Mutations in a helical minibinder against a nucleotidyltransferase domain

The binder covered a surface of helices, strands and loops on a polymerase beta nucleotidyltransferase domain-containing protein from the TACK group. Acidic side chains on this surface surrounded several hydrophobic ones. All structures and outcomes reported here came from computational prediction, and none was measured in a laboratory.

Target sequence: MMNPDKQFYLRELSRDLKIPYSMLYKEEKTLVSLGILSEEKRGNVTFVYVNKKVPYFPELKSLITKTVGLGDVVKTALLGLKGIRFALIFGSFARGEESVSSDVDLLIIGNLDEEKILKAVSQAEVEVAREINYILWSEQEFKKRIRSRNHLLVEIASNPITMLIGEGDDFRRATKL

Starting binder sequence, 65 residues: NRYILYLEDLLETLFESFRRLAEIFKRSGNKEIVATKMAQVMRRIIEASQQLQIERAEEAAARNQ

Co-folded model of the target and the binder:
């Protein structure tokens, strides 16, 4: 169990870096040893803070955001819904080619009330400060597009994707004929 | 041209999405969220249509060489 003093300052650091607390907790020791984080004792309390002067800090921040930020927010918004078989990010975000203004491309496959998706996606858009362009296919519509070799589906399935709900191997197997 | 076929299928999906959203808009108690998404889908339709026009023109030019 983490030391309560360390837990307190890690929550402050999570806010400053805009990354999930759980990532910091797991990786704190490694980041300090690399000089990305610095520790300072003041009395009986240890503060941990970001060393923003390391030459690779901008690159590290970008990498962390890609691995834990946007995808986790969208996944969390969708996990409260029932009836989703697959949910995945495709396009520029999945390929790591996004710009600061890029939209998020999201494919949702399942049988559920679209109004619930709209509410979840709308909230996620606020949190990630980006438009989320979702495509919704029922399982029947998905099956039809597999059979017809729909060119949008083929492109998604043959390029990098980020799975949010469901297994990537299952998705890629389902899209093979 | 594979990219042309991709854009055509993308447009079909976007039009289907717009039609579904229009039906939801008629019955939704939260019309602002639905209208906002409809506007976003329309922007994507316009963008994809413009790109498709460019791609078709480039393919036609290549065939006339």
């Amino acid at each position: 169990m983490m030391n309560p003093d360390k837990q307190f300052y890690l929550r402050e650091l999570s806010r400053d870096l805009k990354i999930p607390y759980s990532m910091l907790y797991k990786e704190e020791k490694t980041l300090v040893s690399l000089g990305i984080l610095s520790e300072e004792k003041r009395g009986n309390v240890t503060f941990v803070y970001v060393n923003k002067k390391v030459p690779y800090f901008p690159e590290l921040k970008s990498l962390i955001t890609k691995t834990v930020g946007l995808g986790d927010v969208v996944k969390t918004a969708l996990l409260g819904l029932k009836g989703i078989r697959f949910a995945l990010i495709f396009g520029s975000f999945a390929r790591g080619e996004e710009s600061v203004s890029s939209d998020v491309d999201l494919l949702i496959i399942g049988n559920l009330d679209e109004e619930k998706i709209l509410k979840a996606v709308s909230q996620a858009e606020v949190e990630v400060a980006r438009e989320i362009n979702y495509i919704l296919w029922s399982e029947q519509e998905f099956k039809k597009r597999i059979r017809s070799r729909n060119h949008l589906l083929v492109e998604i399935a043959s390029n990098p994707i980020t799975m949010l709900i469901g297994e990537g191997d299952d998705f890629r197997r389902a899209t093979k004929l | 041209n594979r990219y042309i076929l991709y854009l055509e299928d993308l447009l079909e999906t976007l039009f289907e999405s717009f039609r579904r959203l229009a039906e939801i808009f008629k019955r939704s108690g939260n019309k602002e969220i639905v209208a906002t998404k409809m506007a976003q889908v329309m922007r994507r339709i316009i963008e994809a249509s413009q790109q498709l026009q460019i791609e078709r023109a480039e393919e036609a030019a290549a065939r006339n060489q």

The binder's first helix ran from target His151 and Leu152, past Trp137, to Glu114, Glu115 and Leu118. Beyond a short loop, its second helix continued from target Leu118 toward Tyr134, Glu131 and Asp105. Each candidate introduced mutations into the parent sequence, meaning the best binder up to that point, and was compared with it.

The first candidate changed Arg44 to Met in the second helix, where the arginine formed a salt bridge with target Asp105 and lay against Asn133. The mutation shifted predicted binding unfavorably and was discarded. The binder could no longer be placed reliably, possibly because methionine offered no charge to this acidic region.

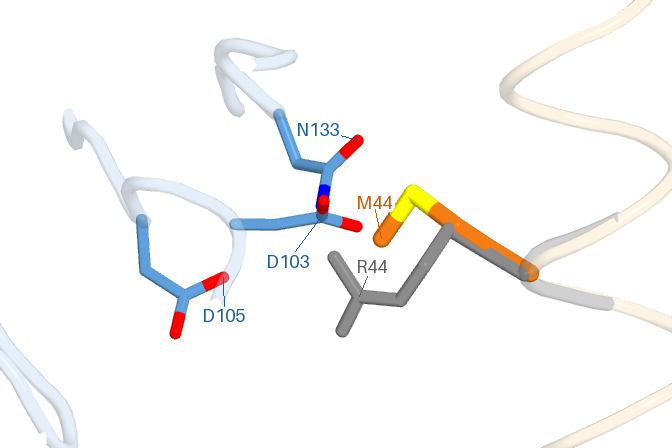
Arg44 to Met, overlaid on the parent's pose near Asp103, Asp105 and Asn133, with the old side chain gray, the new one orange and target residues blue. Here and below, any dashes link polar atoms that lie close in one sampled model; the text counts only contacts that most of the models share.

The next candidate combined Leu10 to Phe with Leu21 to Val in the first helix. These leucines rested against target Leu152 and Leu118, respectively. The model indicated greatly impaired binding, and the parent sequence stood. No dependable pose emerged. Added bulk at one hydrophobic contact or shorter reach at the other could have been responsible.

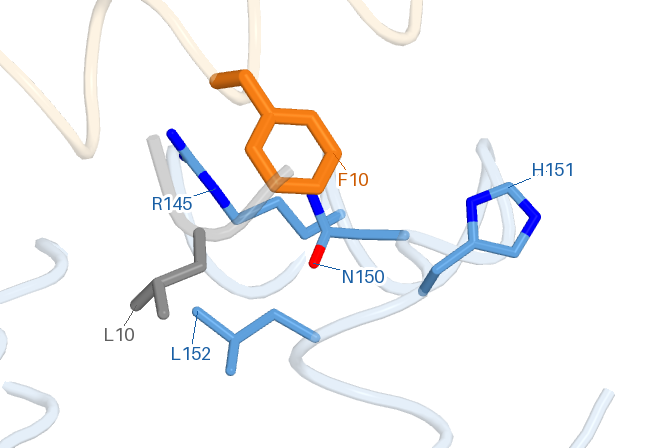
Leu10 to Phe, overlaid on the parent's pose near target Asn150, His151 and Leu152.

Phe15 to Gln altered a first-helix residue with no persistent target contact. It helped predicted binding, and the candidate became the parent sequence. The glutamine also stayed clear of the target. Binder Tyr6 gained contact with target His151, while binder Arg27 and Arg43 lost salt bridges to target Glu115 and Asp103, respectively. These changes did not readily explain the gain.

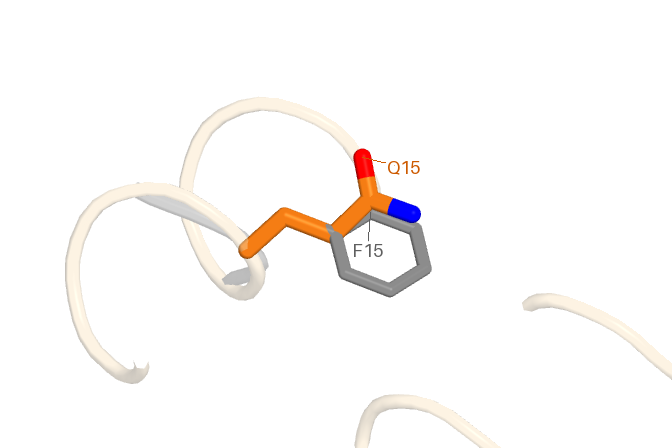
Phe15 to Gln, with no target residue near enough to draw.

Ile24 to His replaced a first-helix side chain lying against target Glu114, Glu115 and Leu118. Benchmarked against the parent sequence, this candidate ranked higher for predicted binding and was adopted. The histidine touched and hydrogen-bonded to Glu115, as a polar ring could at this acidic edge. Binder Asn30 also bonded to Glu115, and binder Thr13 and Arg20 gained packing against target Trp137 and Glu114, so the benefit may have been distributed.

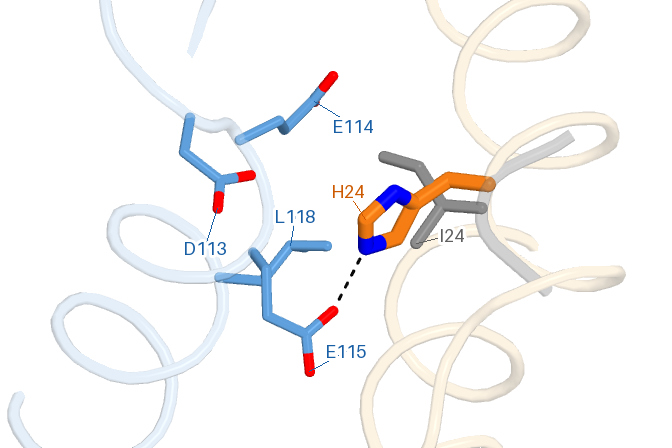
Ile24 to His beside target Glu114, Glu115 and Leu118.

Leu5 to Asn, Gln40 to Lys and Ser49 to Ala were introduced together. Leu5, in the first helix, touched target His151. In the second helix, Gln40 lay against target Glu131 and Ser49 had no lasting contact. The substitutions left a much weaker predicted binder and were dropped. Its placement was uncertain, and no single cause could be identified, although lysine might have seemed suited to neighboring glutamates.

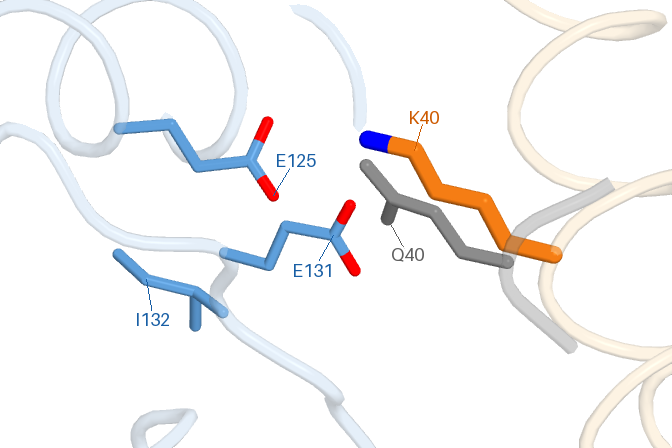
Gln40 to Lys near target Glu125, Glu131 and Ile132.

Another candidate paired Ile33 to Leu with Ala39 to Gly in the second helix. Ile33 contacted target Leu118 and Ser122, whereas Ala39 made no regular contact. Predicted binding stayed about where it was, and the parent sequence was retained. The leucine kept Leu118 and exchanged Ser122 for Lys119, consistent with a conservative hydrophobic replacement. The glycine made no contact, and binder Tyr6 and Asn30 lost their links to target His151 and Glu115.

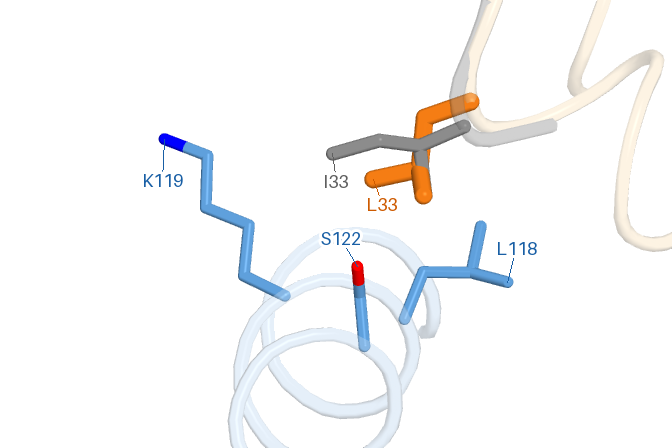
Ile33 to Leu beside target Leu118, Lys119 and Ser122.

Glu16 to Gln was tested with Gly29 to Leu. Glu16, in the first helix, formed a salt bridge with target Arg145, and Gly29, in the loop, only grazed target Glu115. Modelled binding was severely impaired, and neither mutation was kept. The complex had no trustworthy arrangement. Losing the charge pair was one plausible cause, and removing a glycine that let the loop turn was another.

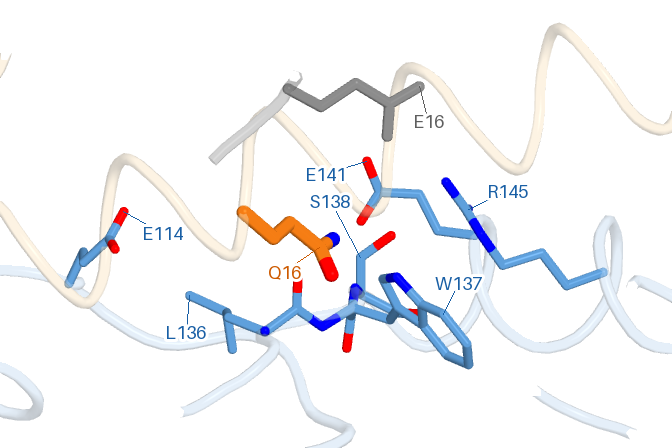
Glu16 to Gln, overlaid on the parent's pose near target Trp137, Glu141 and Arg145.

The following candidate carried Leu5 to Asn, His24 to Ile and Lys37 to Gln. Leu5 touched target His151, and His24 hydrogen-bonded to Glu115. Lys37, in the second helix, lay across target Leu118 and Tyr134, paired with Glu125 and bonded to the Ile132 backbone. The combination helped predicted binding, and all three mutations were carried forward.

Asn5 still touched target His151, and the restored Ile24 contacted Glu114 and Glu115. Gln37 kept the packing against Leu118 and Tyr134 but neither polar interaction. Binder Arg20, Asn30 and Ile33 also each shed a contact. These losses did not account for the improvement, and no mutation could be credited alone, but Asn5 and Ile24 were evidently tolerated in this setting.

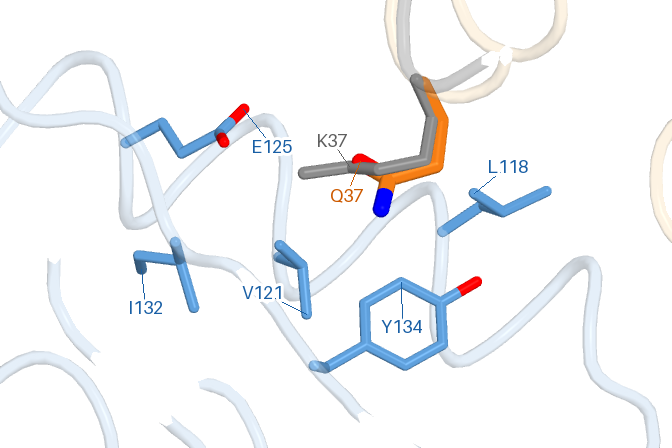
Lys37 to Gln among target Leu118, Glu125, Ile132 and Tyr134.

Arg20 to Trp was combined with Ser28 to Gly. Arg20, in the first helix, formed a salt bridge with target Glu114, and Ser28, in the loop, hydrogen-bonded to Glu115. This candidate ranked far below the parent sequence for predicted binding and was rejected. The model could not settle on a pose, perhaps because both side chains that engaged these adjacent glutamates were gone.

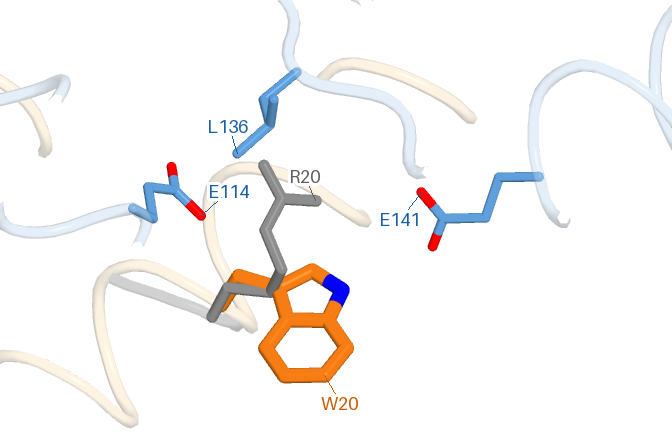
Arg20 to Trp near target Glu114, Leu136 and Glu141.

Arg43 to Ile changed a second-helix residue that formed a salt bridge with target Glu131. The swap produced a much weaker predicted binder and was not retained. Isoleucine held no sustained contact with the target, probably because it lacked both the reach and the charge to meet the glutamate.

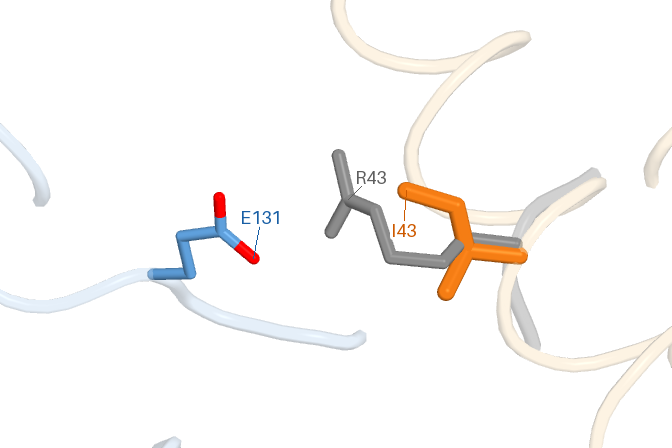
Arg43 to Ile near target Glu131.

Arg43 to Val was then tested at the same salt bridge with target Glu131. Predicted binding shifted unfavorably, though less than with isoleucine, and the arginine stayed. Valine likewise failed to engage the target. Both results suggested a need for the charge pair, but the contacts did not explain their difference in size.

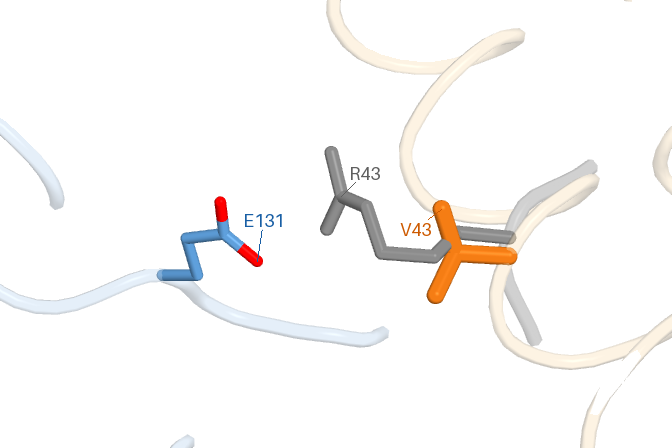
Arg43 to Val near target Glu131.

Phe18 to Tyr, in the first helix, was paired with Ala39 to Gly, in the second. Neither original residue consistently touched the target. The model indicated improved binding, and this candidate became the parent sequence. Neither new residue touched the target either, so any effect was presumably indirect. Gly39 had earlier appeared in a neutral pair, but neither mutation was tested alone.

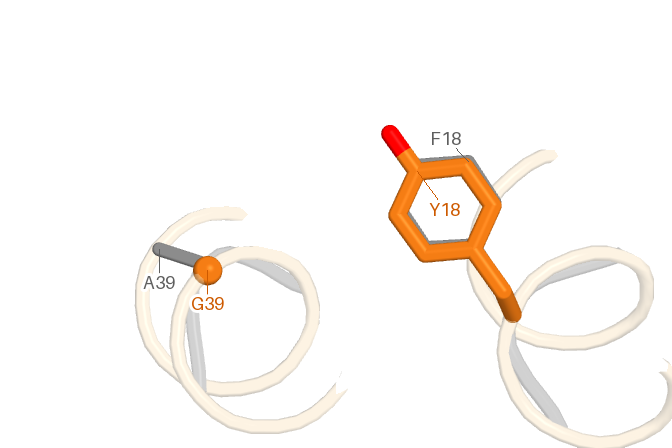
Phe18 to Tyr and Ala39 to Gly, with no target residue near enough to draw.

Arg20 to Ser returned to the salt bridge with target Glu114. It hurt predicted binding badly and was discarded. Serine still hydrogen-bonded to Glu114, while at target Leu118 binder Leu21 lost contact and Val34 gained it. A short, neutral hydrogen-bond donor apparently could not stand in for the long, charged arginine.

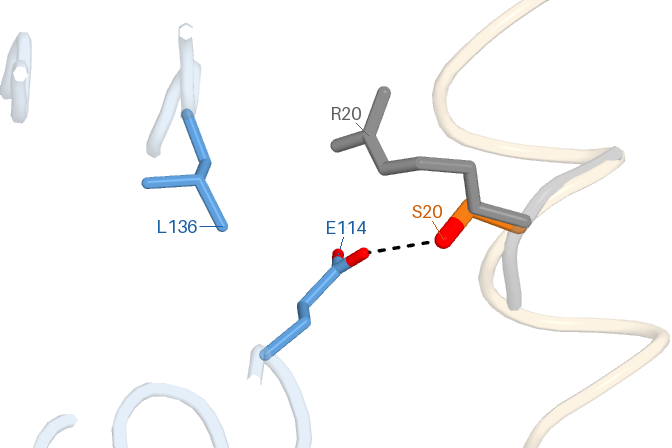
Arg20 to Ser near target Glu114 and Leu136.

Asp9 to Thr was introduced with Gln40 to Asp. Asp9, in the first helix, touched target Asn150 and hydrogen-bonded to both the side chain and backbone of His151. Gln40 lay against target Glu131 and now also bonded to Glu125 and the Ile132 backbone. The candidate ranked far lower for predicted binding, leaving the parent sequence in place. Thr9 touched His151 but traded both bonds for one to the Leu152 backbone, and Asp40 put a negative charge beside Glu125 and Glu131. Lost hydrogen bonds and repulsion may both have contributed.

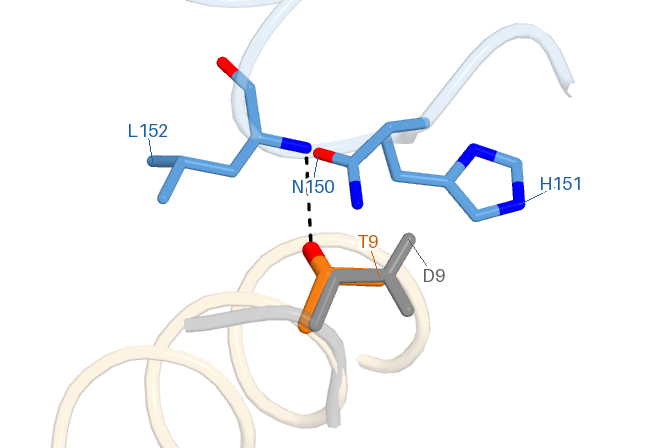
Asp9 to Thr beside target Asn150, His151 and Leu152.

Thr13 to Met and Ile24 to Arg were made together in the first helix. Thr13 nestled against target Ile135, Trp137 and Leu152, and Ile24 against Glu114, Glu115 and Leu118. The result was a much weaker predicted binder, which was set aside. Met13 lost Trp137. Arg24 lost Leu118 but formed salt bridges with target Asp113 and Glu115, and binder Arg20 and Asn30 regained contacts nearby. Since His24 had also lacked the Leu118 contact, a poor fit of the longer methionine was a plausible but unisolated cause.

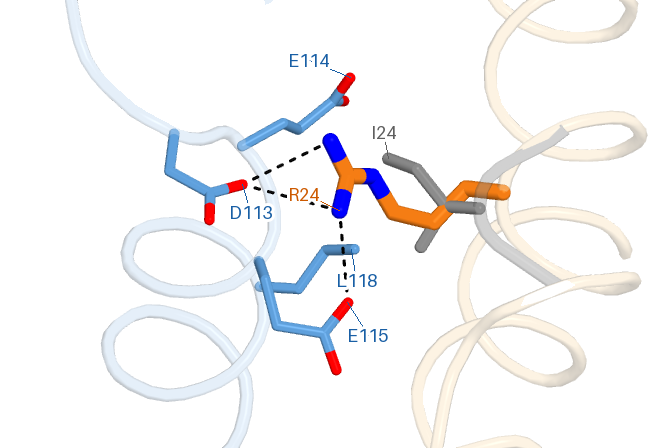
Ile24 to Arg among target Asp113, Glu114, Glu115 and Leu118.

Gln37 to Ile altered the second-helix residue spanning target Leu118 and Tyr134. Predicted binding shifted sharply for the worse, and the glutamine was kept. Isoleucine contacted only Leu118. Lysine and glutamine had both reached Tyr134, suggesting that a longer, flexible side chain with a polar tip suited this site better than a branched hydrophobic one.

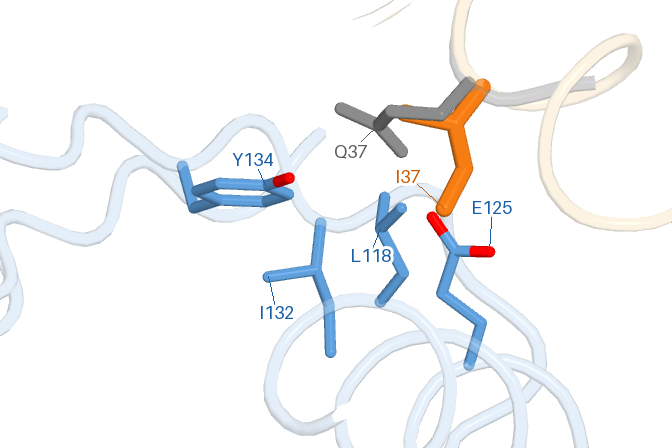
Gln37 to Ile near target Leu118, Glu125 and Tyr134.

Arg20 to Ile again replaced the salt-bridge partner of target Glu114. Modelled binding was strongly impaired, and the parent sequence was unchanged. Isoleucine scarcely reached Glu114. Together with the serine and tryptophan candidates, this pointed to a need for positive charge at this position.

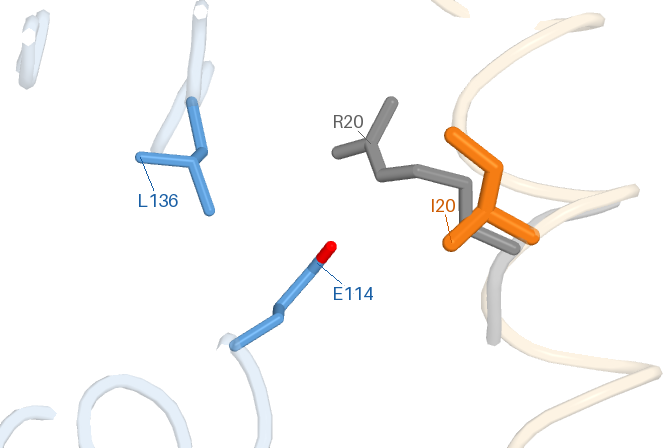
Arg20 to Ile near target Glu114 and Leu136.

The best design overall was the candidate that added Phe18 to Tyr and Ala39 to Gly. It also carried Leu5 to Asn, Phe15 to Gln and Lys37 to Gln, with position 24 back at isoleucine. It ranked far above the starting binder for predicted binding, and its interface was modelled with confidence.

Final binder sequence: NRYINYLEDLLETLQESYRRLAEIFKRSGNKEIVATQMGQVMRRIIEASQQLQIERAEEAAARNQ

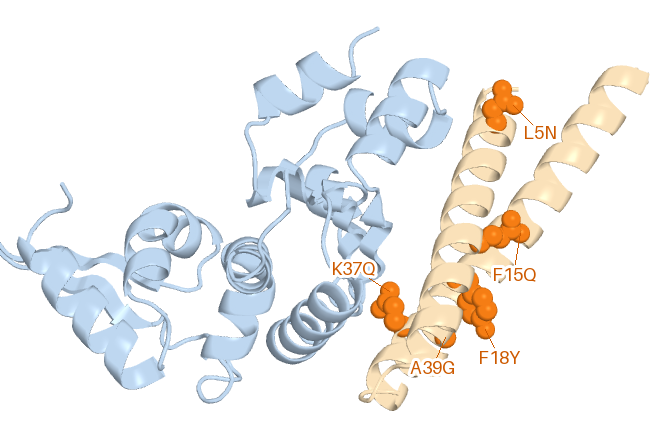
The final complex, with the target pale blue, the binder pale orange and side chains that differ from the start as orange spheres.

Overall, the predictions favored a binder that met the target's acidic residues with long, positive side chains. The clearest cases were binder Arg20 at target Glu114 and Arg43 at Glu131. Arg44 was also preferred to methionine, although it finally retained only its contact with target Asn133. At position 37, lysine or glutamine spanned target Leu118 and Tyr134, and position 24 accommodated isoleucine or histidine beside Glu115.

Evidence from combined mutations was less specific. It favored keeping binder Leu10 and Thr13 against the patch around target Leu152, and Leu21 against Leu118. It also supported the polar pairings of binder Asp9 with target His151, Glu16 with Arg145, Ser28 with Glu115, and Gln40 with Glu125 and the Ile132 backbone. The predictions argued against neutral replacements for the three arginines, a branched hydrophobic residue at position 37 and, more tentatively, either charge at position 40 or added bulk at positions 10 and 13.